User: The target is orotate phosphoribosyltransferase from a Gammaproteobacteria bacterium, and the binder is a nanobody. Both chains are numbered sequentially.
Target sequence: MLAQQVLEFGQFTLKSGRRSPYFFNLGAIDSGDGIRRLGSAYAERLRRLGYVFDVIAGPAYKGIPIAVSTSIDMAATGHPVGVAYNRKERKEHGEGGVLVGMPLAQRKVVIVDDVLTAGTAVLELARLVREAGGHLVAVLVALDRQEYIEGGTQTALETISGELSVPVESIAGLNDVVRCIKNDPKYHEILTELANYQHAHCRVIE
Starting nanobody, the first parent sequence: EVQLVESGGGLVQAGGSLRLSCVASGITIKNDFMAWYRQPPGNERDWVATIWRLLLNYADSVKGRFTVSRDNAKNTLYLQMNSLEPEDTATYYCWDHRRFIWGQGTLVTVSS

Predicted starting complex, target first:
């Protein structure tokens, strides 16, 4: 149900210029119930992943609702954690990207965000976390497109994981999307386009 | 209960090879983000190599000479070290990022 709200199929041109048979947009979630369900999905994924952490952090701006809603779900299920996020800062003096929320010194931090392309927002927040004395544990995003970056042999998640020296996890990958729609007749034409796209651009994952 | 135990260190001449093992007990390390670090005598712990799913990364100083791998059936992380140099002398540590735990270390000494 949530995936149907955020996935669109057709012909899309990504920011990279690559043509894609699908588009993923968390921005389509615009209700309190939708945000609640999104936070529940992240919280459940974190529980199953089993990382030890104290704080959920979300980069401005799209990561903030995710971090807040996830922390609310975790509190409601008996696992309270802190929340943090950054303000975007145009000044270059000592007040740089100011962290808001739970102080991070000596705390284990998970960063949550919607989808990684270049990862700029996640990388900036990760830097702020480490400068504050926090320990970055992992990054969790909604979808791993499983696509190689142009001209490379790594996906965006793999590239960011290497840069940060921490795991970058996802709630779902493109393979999971394909499995979910595989037996639904209304998606049969899209499945061929998705399979061709995976073959052309995506890492094979077991 | 939960621990990482390194082995395979020892004395080796420059140009030689060693294979380090890190055996995990009390946890399953399949799919964990894991790393090797080393601490040269009198220095800080330095990162050596990382394994995460299919992603392998190496410090520039060991690239092409060291290989990290994992055997899920034996619950063991390996570091194959070839073309060893005296500056590779250090205590080598295994790290499991999911659990935030270190092994006790294994000493590698490379003589010239």
């Amino acid at each position: 149900m949530l995936a149907q709200q955020v996935l669109e199929f057709g012909q899309f041109t990504l920011k990279s210029g690559r043509r894609s048979p699908y588009f993923f947009n968390l921005g389509a979630i615009d209700s309190g119930d939708g945000i609640r369900r999104l936070g529940s999905a992240y919280a459940e994924r974190l529980r199953r992943l089993g990382y030890v952490f104290d704080v959920i952090a979300g980069p401005a701006y799209k990561g903030i609702p995710i971090a807040v809603s996830t922390s609310i779900d975790m509190a409601a299920t008996g696992h309270p954690v802190g929340v943090a996020y950054n303000r975007k800062e145009r000044k270059e003096h000592g007040e740089g990207g100011v962290l808001v929320g739970m102080p991070l010194a000596q705390r284990k931090v998970v960063i949550v965000d919607d989808v990684l392309t270049a990862g700029t927002a996640v990388l900036e927040l990760a830097r702020l976390v480490r400068e504050a004395g926090g320990h970055l544990v992992a990054v969790l995003v909604a979808l791993d497109r499983q696509e190689y970056i142009e001209g490379g042999t790594q996906t965006a998640l793999e590239t960011i994981s290497g840069e940060l020296s921490v795991p970058v996890e996802s709630i779902a990958g493109l393979n999971d999307v394909v499995r979910c729609i595989k037996n639904d007749p209304k998606y049969h034409e899209i499945l061929t386009e998705l399979a061709n796209y995976q073959h052309a651009h995506c890492r094979v994952i077991e | 209960e939960v621990q990482l135990v390194e082995s395979g260190g020892g004395l080796v001449q420059a140009g030689g090879s060693l294979r380090l093992s890190c055996v995990a007990s009390g946890i399953t390390i399949k799919n964990d983000f894991m790393a090797w670090y080393r601490q040269p005598p009198g220095n800080e712990r330095d990162w050596v190599a990382t394994i995460w799913r299919l992603l392998l990364n190496y410090a520039d100083s060991v690239k092409g000479r060291f290989t990290v791998s994992r055997d899920n059936a034996k619950n063991t992380l390996y570091l194959q070290m070839n073309s060893l140099e005296p500056e590779d002398t250090a205590t080598y540590y295994c790290w499991d990022h999911r659990r935030f735990i270190w092994g006790q270390g294994t000493l590698v000494t490379v003589s010239s």
Every structure and every verdict on binding here comes from computation; nothing was measured. The first substitution is L55Y, in CDR2. L55 makes nonpolar contact with the target's E158 and S161. What consequence does L55Y have for predicted binding?

Expert: None; predicted binding is essentially unchanged, so L55 stays in the parent sequence. Y55 rests against the target's Q154 and G162 instead of E158 and S161. The larger aromatic ring probably just exchanges one modest set of contacts for another.

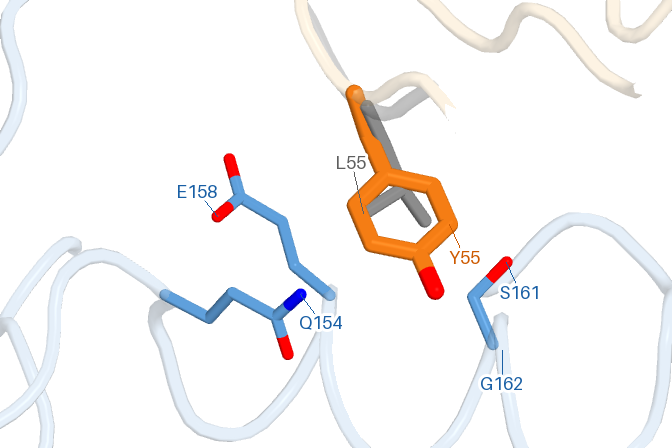
Close-up of L55Y, with the old side chain gray, the new one orange and target residues Q154, E158, S161 and G162 blue. Each close-up shows one of several predicted models, with close polar atoms joined by dashes; the text counts only contacts that most of the models share.

User: Next is R98Q, in CDR3. The R98 side chain hydrogen-bonds to the backbone of the target's L49 and lies against Y51. Is R98Q expected to increase affinity for the target?

Expert: No; no change is expected, and R98 is kept. Q98 still bonds to the L49 backbone and touches Y51, with an added hydrogen bond to Y51. Glutamine is polar enough to do the same job here, which probably explains the tie. In this model, R98 has no charged partner to lose.

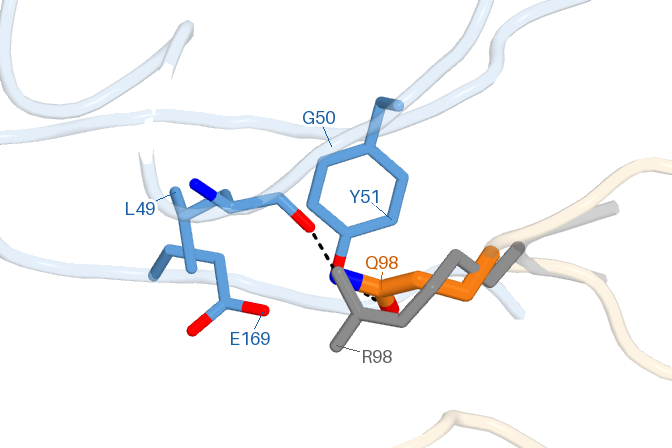
Close-up of R98Q, with target residues L49, G50, Y51 and E169.

User: Now W52L, in CDR2. W52 sets its broad aromatic side chain against the target's P167 and E169. How does the W52L mutant compare with the parent sequence in predicted affinity?

Expert: It falls short of the parent, so W52 remains. The mutant's binding pose isn't predicted reliably enough to read contacts for L52. One likely reason for the drop is size: leucine offers much less surface than tryptophan to cover P167 and its surroundings.

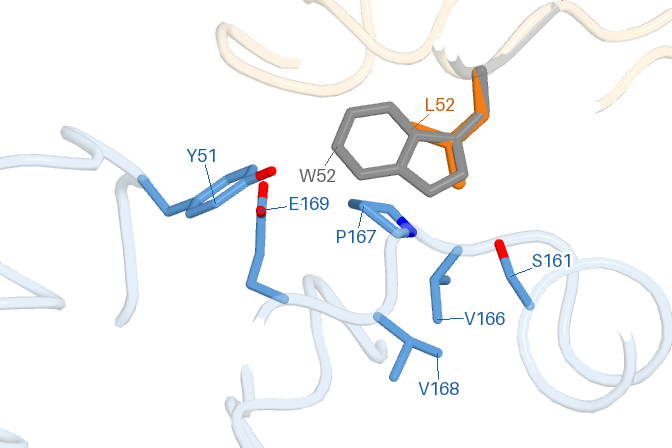
Close-up of W52L, the variant laid onto the earlier design's pose, with target residues Y51, S161, V166, P167, V168 and E169.

User: L54I comes next, also in CDR2. L54 makes its contact with the target's R203. Is L54I an upgrade over the parent sequence for binding?

Expert: No, the predictions make it a sideways move, and L54 stays. I54 still leans on R203, while the neighboring L55 picks up contact with the target's Q154. Isoleucine and leucine are similar in size and equally nonpolar, so a close match is unsurprising.

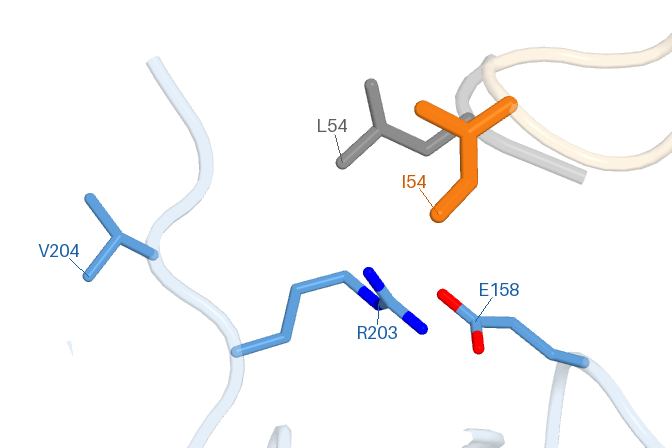
Close-up of L54I, with target residues E158, R203 and V204.

User: At the same position, take L54G, which removes the side chain that touches R203. What consequence does it have for predicted binding?

Expert: None that the predictions can resolve; the parent sequence is unchanged. G54 has no lasting contact with the target, yet the mutant ranks level. The contact between L54 and R203 therefore seems to contribute little.

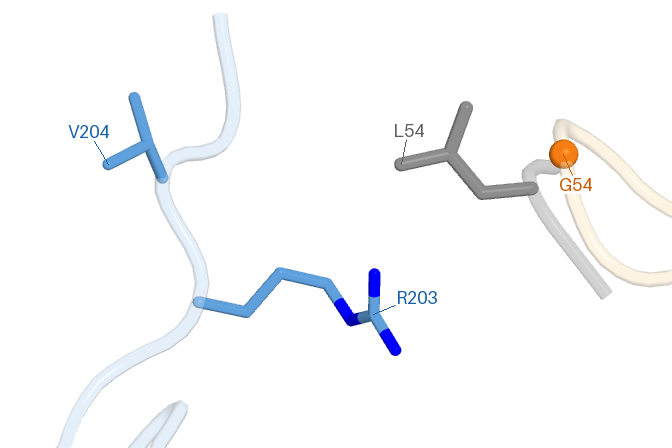
Close-up of L54G, with target residues R203 and V204.

User: R53K is next, in CDR2. R53 forms a salt bridge with the target's E169, but also sits near the target's R45, which has the same charge. Is R53K expected to increase affinity?

Expert: No; no change is expected, and R53 is retained. K53 makes only marginal contact with the target's V168 and E169, and the salt bridge is no longer seen. Lysine does keep the positive charge near an acidic residue, which may be enough to hold binding level.

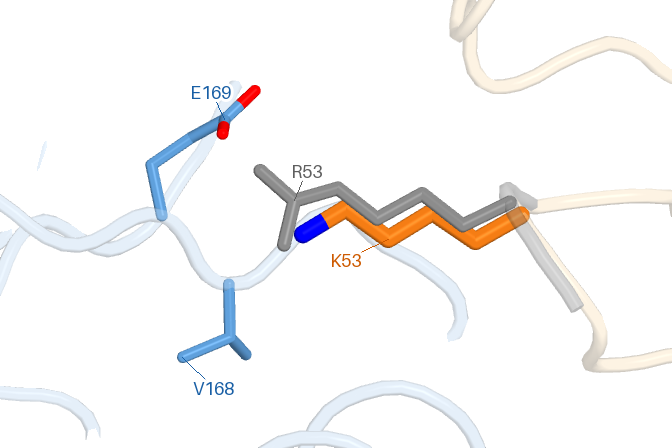
Close-up of R53K, with target residues V168 and E169.

User: Now F100W, in CDR3. F100 lies against the target's K108, H135 and V137. How does this mutant compare with the parent sequence in predicted affinity?

Expert: It outperforms the parent, so F100W is carried forward. W100 touches the same three target residues, and R98 gains a hydrogen bond, backbone to backbone, with the target's V52. Tryptophan's larger aromatic surface probably fills this site better than phenylalanine's.

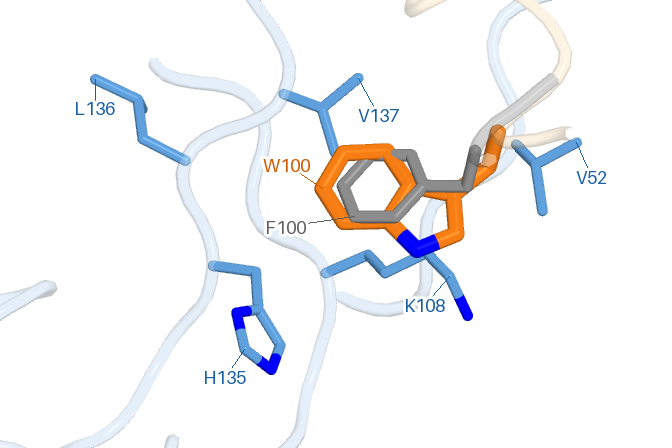
Close-up of F100W, with target residues V52, K108, H135, L136 and V137.

User: With W100 in the parent sequence, consider D32H, in CDR1. D32 has no steady contact with the target. Is D32H an upgrade for binding?

Expert: Yes, it's a predicted upgrade, and H32 joins W100 in the parent sequence. H32 doesn't touch the target steadily either, so its own contacts don't explain the gain. What does change is at R98, which now forms a salt bridge with the target's E169. Whether losing the negative charge of D32 helps bring that about remains a guess.

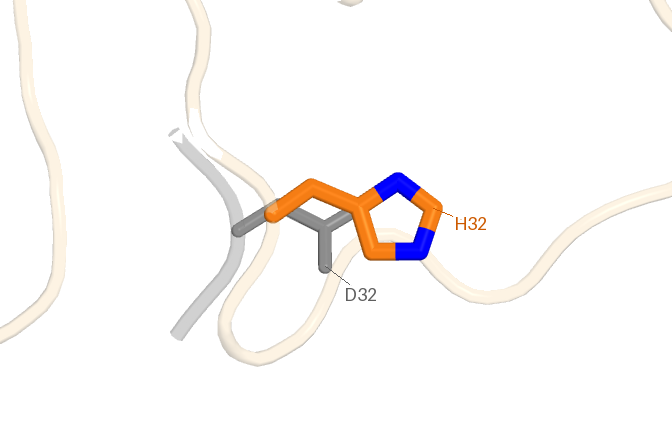
Close-up of D32H; no target residue is close enough to be drawn.

User: Return to CDR2 with R53N. In the current parent, R53 forms its salt bridge with the target's E169. What consequence does R53N have for predicted binding?

Expert: Binding is predicted to become weaker, so R53 stays. N53 has no steady contact with the target. Asparagine is polar but uncharged, so it can't replace the attraction to E169, the likeliest reason for the loss.

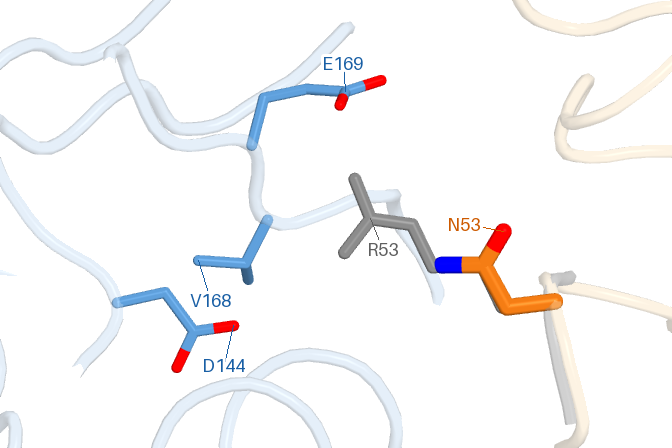
Close-up of R53N, with target residues D144, V168 and E169.

User: And R53V, which puts a nonpolar side chain where R53 pairs with E169? Is it expected to increase affinity?

Expert: No; a decrease is expected, and R53 is kept again. V53 also lacks steady contact with the target. As with asparagine, the positive charge is gone, and valine has nothing to offer an acidic neighbor in its place.

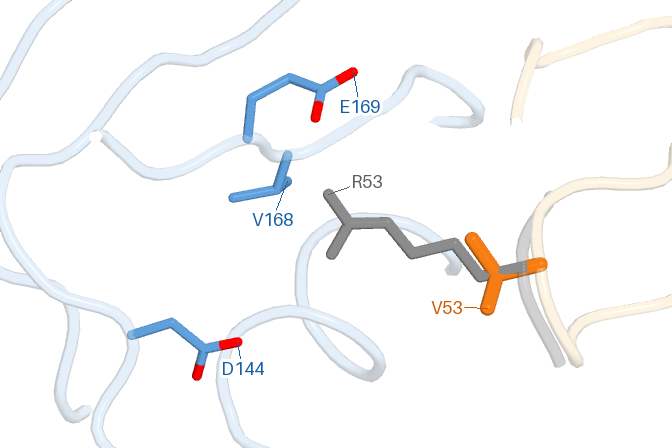
Close-up of R53V, with target residues D144, V168 and E169.

User: Now R98F, in CDR3. In the current parent, the R98 side chain hydrogen-bonds to the L49 backbone, forms a salt bridge with E169 and touches L49, G50 and Y51. Its backbone also bonds to that of V52. All of these partners are the target's. How does the mutant compare with the parent sequence in predicted affinity?

Expert: It falls far short, and R98 remains. F98 still touches L49, G50 and Y51, but its hydrogen bonds and salt bridge are gone. H97 also loses its bond to the backbone of the target's L136. Phenylalanine can supply nonpolar contact but not charge or side-chain hydrogen bonding, which probably accounts for much of the drop.

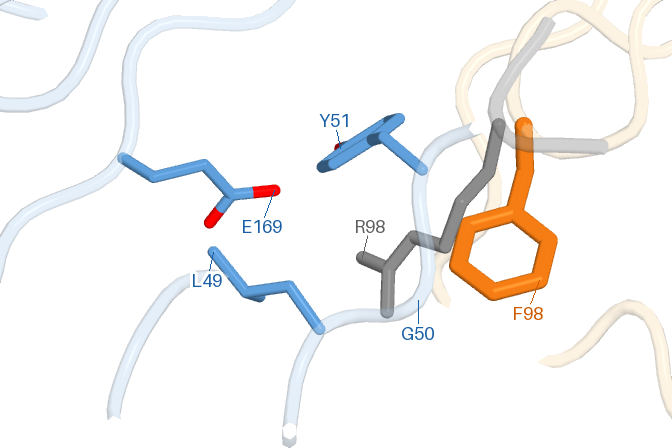
Close-up of R98F, with target residues L49, G50, Y51 and E169.

User: R98K replaces the same arginine, with the same starting contacts, but keeps a positive charge. Is it an upgrade for binding?

Expert: No, it's a predicted downgrade, though not as large as R98F's. K98 keeps the bonds to the backbones of L49 and V52 and the contacts with L49, G50 and Y51. Only the salt bridge with E169 disappears, so that pairing is the likeliest source of the loss. The earlier tie with R98Q came from a parent in which R98 had no such salt bridge.

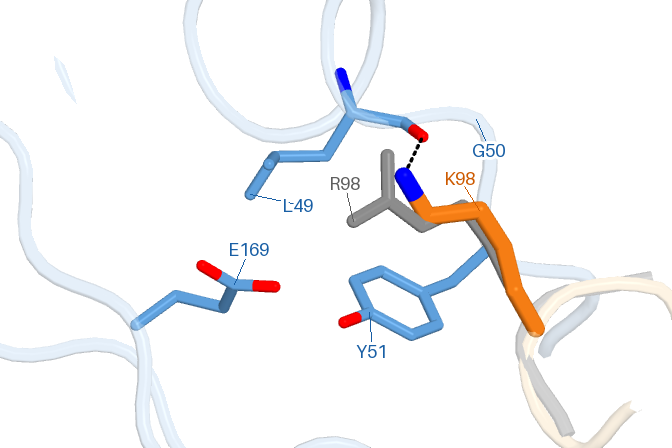
Close-up of R98K, with target residues L49, G50, Y51 and E169.

User: H97Q is next, in CDR3. The H97 side chain hydrogen-bonds to the backbones of the target's L136 and V137, and also touches V137 and P167. What consequence does H97Q have for predicted binding?

Expert: Binding is predicted to become stronger, so Q97 joins H32 and W100 in the parent sequence. Q97 keeps both backbone hydrogen bonds and its contact with P167, but gives up the one with the V137 side of the site. The contacts show why glutamine is tolerated, not why it does better.

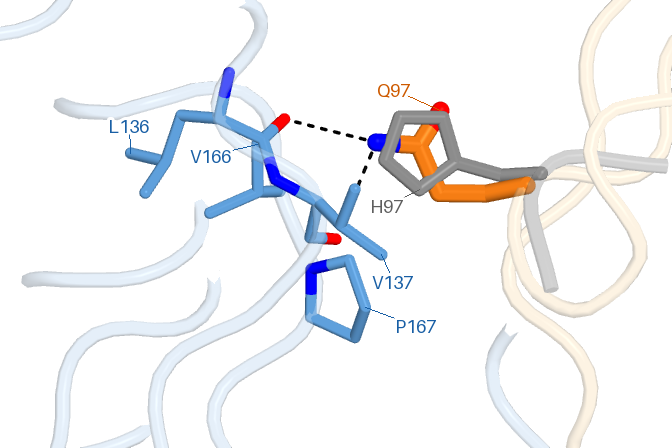
Close-up of H97Q, with target residues L136, V137, V166 and P167.

User: On that parent, take R99K, in CDR3. R99 only grazes the target's G50 and V52. Is R99K expected to increase affinity?

Expert: No; no change is expected, and R99 stays. K99 gains a hydrogen bond to the G50 backbone, but this doesn't lift the predicted ranking. Both side chains are positively charged, so the swap is mild, and the new bond may be worth little.

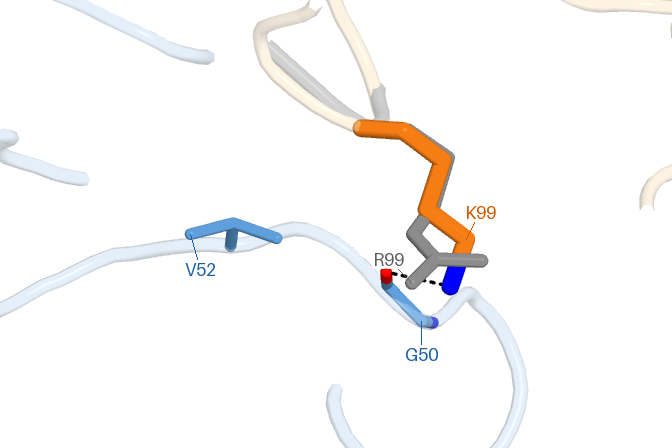
Close-up of R99K, with target residues G50 and V52.

User: Here is R53K again, now on a parent with H32, Q97 and W100. R53 still forms its salt bridge with the target's E169. How does the mutant compare in predicted affinity?

Expert: It matches the parent closely, as it did on the starting sequence, and R53 is kept. K53 shows only slight contact with the target's V168. Since asparagine and valine are both predicted to weaken binding here, a positive charge near E169 seems to matter more than a well-formed salt bridge.

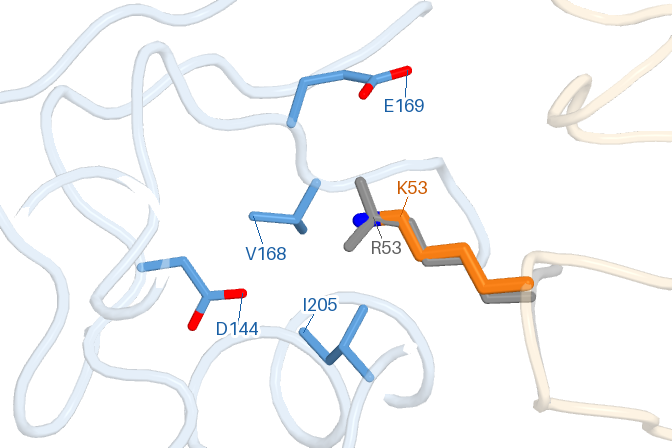
Close-up of R53K on the later parent, with target residues D144, V168, E169 and I205.

User: L54R puts a charge at a position where L54 has only slight contact with the target's R203. Is it an upgrade for binding?

Expert: No, it's a predicted sideways move, and L54 stays. R54 forms a salt bridge with the target's E206 but also lies close to R203, which carries the same charge. The attraction and the repulsion may roughly cancel.

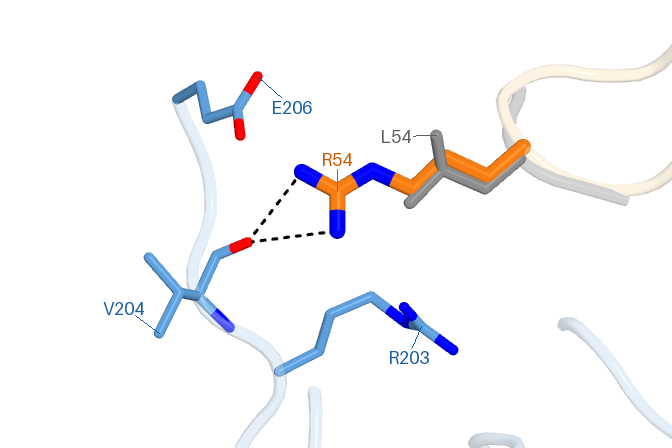
Close-up of L54R, with target residues R203, V204 and E206.

User: Now Q97L, in CDR3. Q97 hydrogen-bonds through its side chain to the backbones of the target's L136 and V137, and touches P167. What consequence does Q97L have for predicted binding?

Expert: Binding is predicted to become weaker, so Q97 remains. L97 touches V137, V166 and P167, a wider nonpolar contact, but loses both hydrogen bonds. Leucine's side chain can't form them, and the extra contact apparently doesn't compensate.

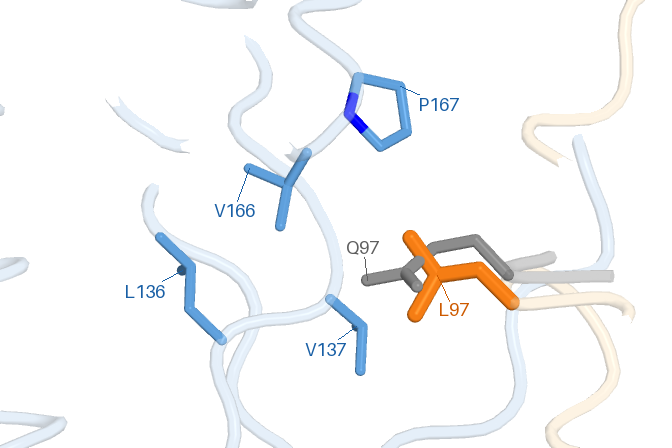
Close-up of Q97L, with target residues L136, V137, V166 and P167.

User: Next, F33L, in CDR1. F33 sets its ring against the target's S165, V166 and P167. Is F33L expected to increase affinity?

Expert: No; a large decrease is expected, and F33 is kept. L33 touches only P167. Elsewhere, R53 loses its salt bridge with E169, L55 its contact with E158, and Q97 its bond to the L136 backbone, though Q97 gains contact with V137. Leucine is smaller and lacks the aromatic ring, so it probably supports this part of the interface less well.

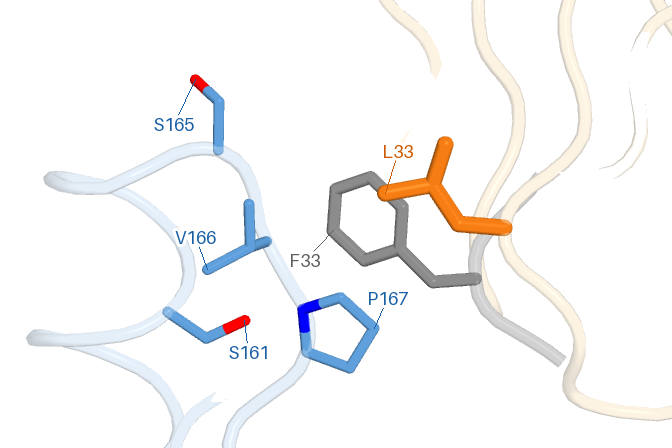
Close-up of F33L, with target residues S161, S165, V166 and P167.

User: Which sequence is the overall best, and how does it compare with the start?

Expert: The best is the parent carrying D32H, H97Q and F100W, predicted to bind far better than the starting nanobody.
Final sequence: EVQLVESGGGLVQAGGSLRLSCVASGITIKNHFMAWYRQPPGNERDWVATIWRLLLNYADSVKGRFTVSRDNAKNTLYLQMNSLEPEDTATYYCWDQRRWIWGQGTLVTVSS

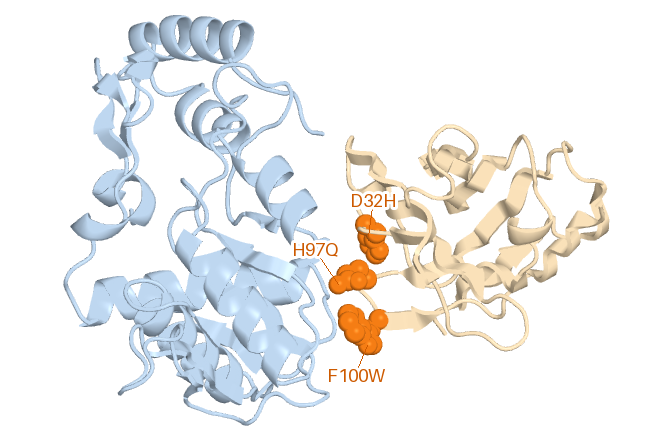
The whole final complex, with the target pale blue, the binder pale orange and the side chains that differ from the start shown as orange spheres.

User: What, then, does this target want from a binder?

Expert: The predictions favor large aromatic side chains at three binder positions: F33 against S165, V166 and P167; W52 against P167 and E169; and W100 against K108, H135 and V137. Leucine is predicted to be worse at 33 and 52, the only replacement tried at either, while tryptophan beats phenylalanine at 100.

Position 53 needs a positive charge near the target's E169. Arginine and lysine rank alike, while asparagine and valine fall behind. Position 98 is more demanding once its salt bridge with E169 has formed: arginine is favored, lysine is weaker and phenylalanine far weaker. Glutamine tied with arginine there only on the starting sequence, and wasn't tried later.

Position 97 calls for a polar side chain that can hydrogen-bond to the backbones of L136 and V137. Glutamine is favored over histidine, for reasons the contacts leave open, and leucine is worse. Histidine is also favored over aspartate at 32, without touching the target.

Positions 54, 55 and 99 look permissive: none of the substitutions tried there shifts the prediction. The main things to avoid are trimming the aromatic side chains, removing the positive charge at 53 or 98 from the improved design, and trading the hydrogen bonds at 97 for nonpolar contact.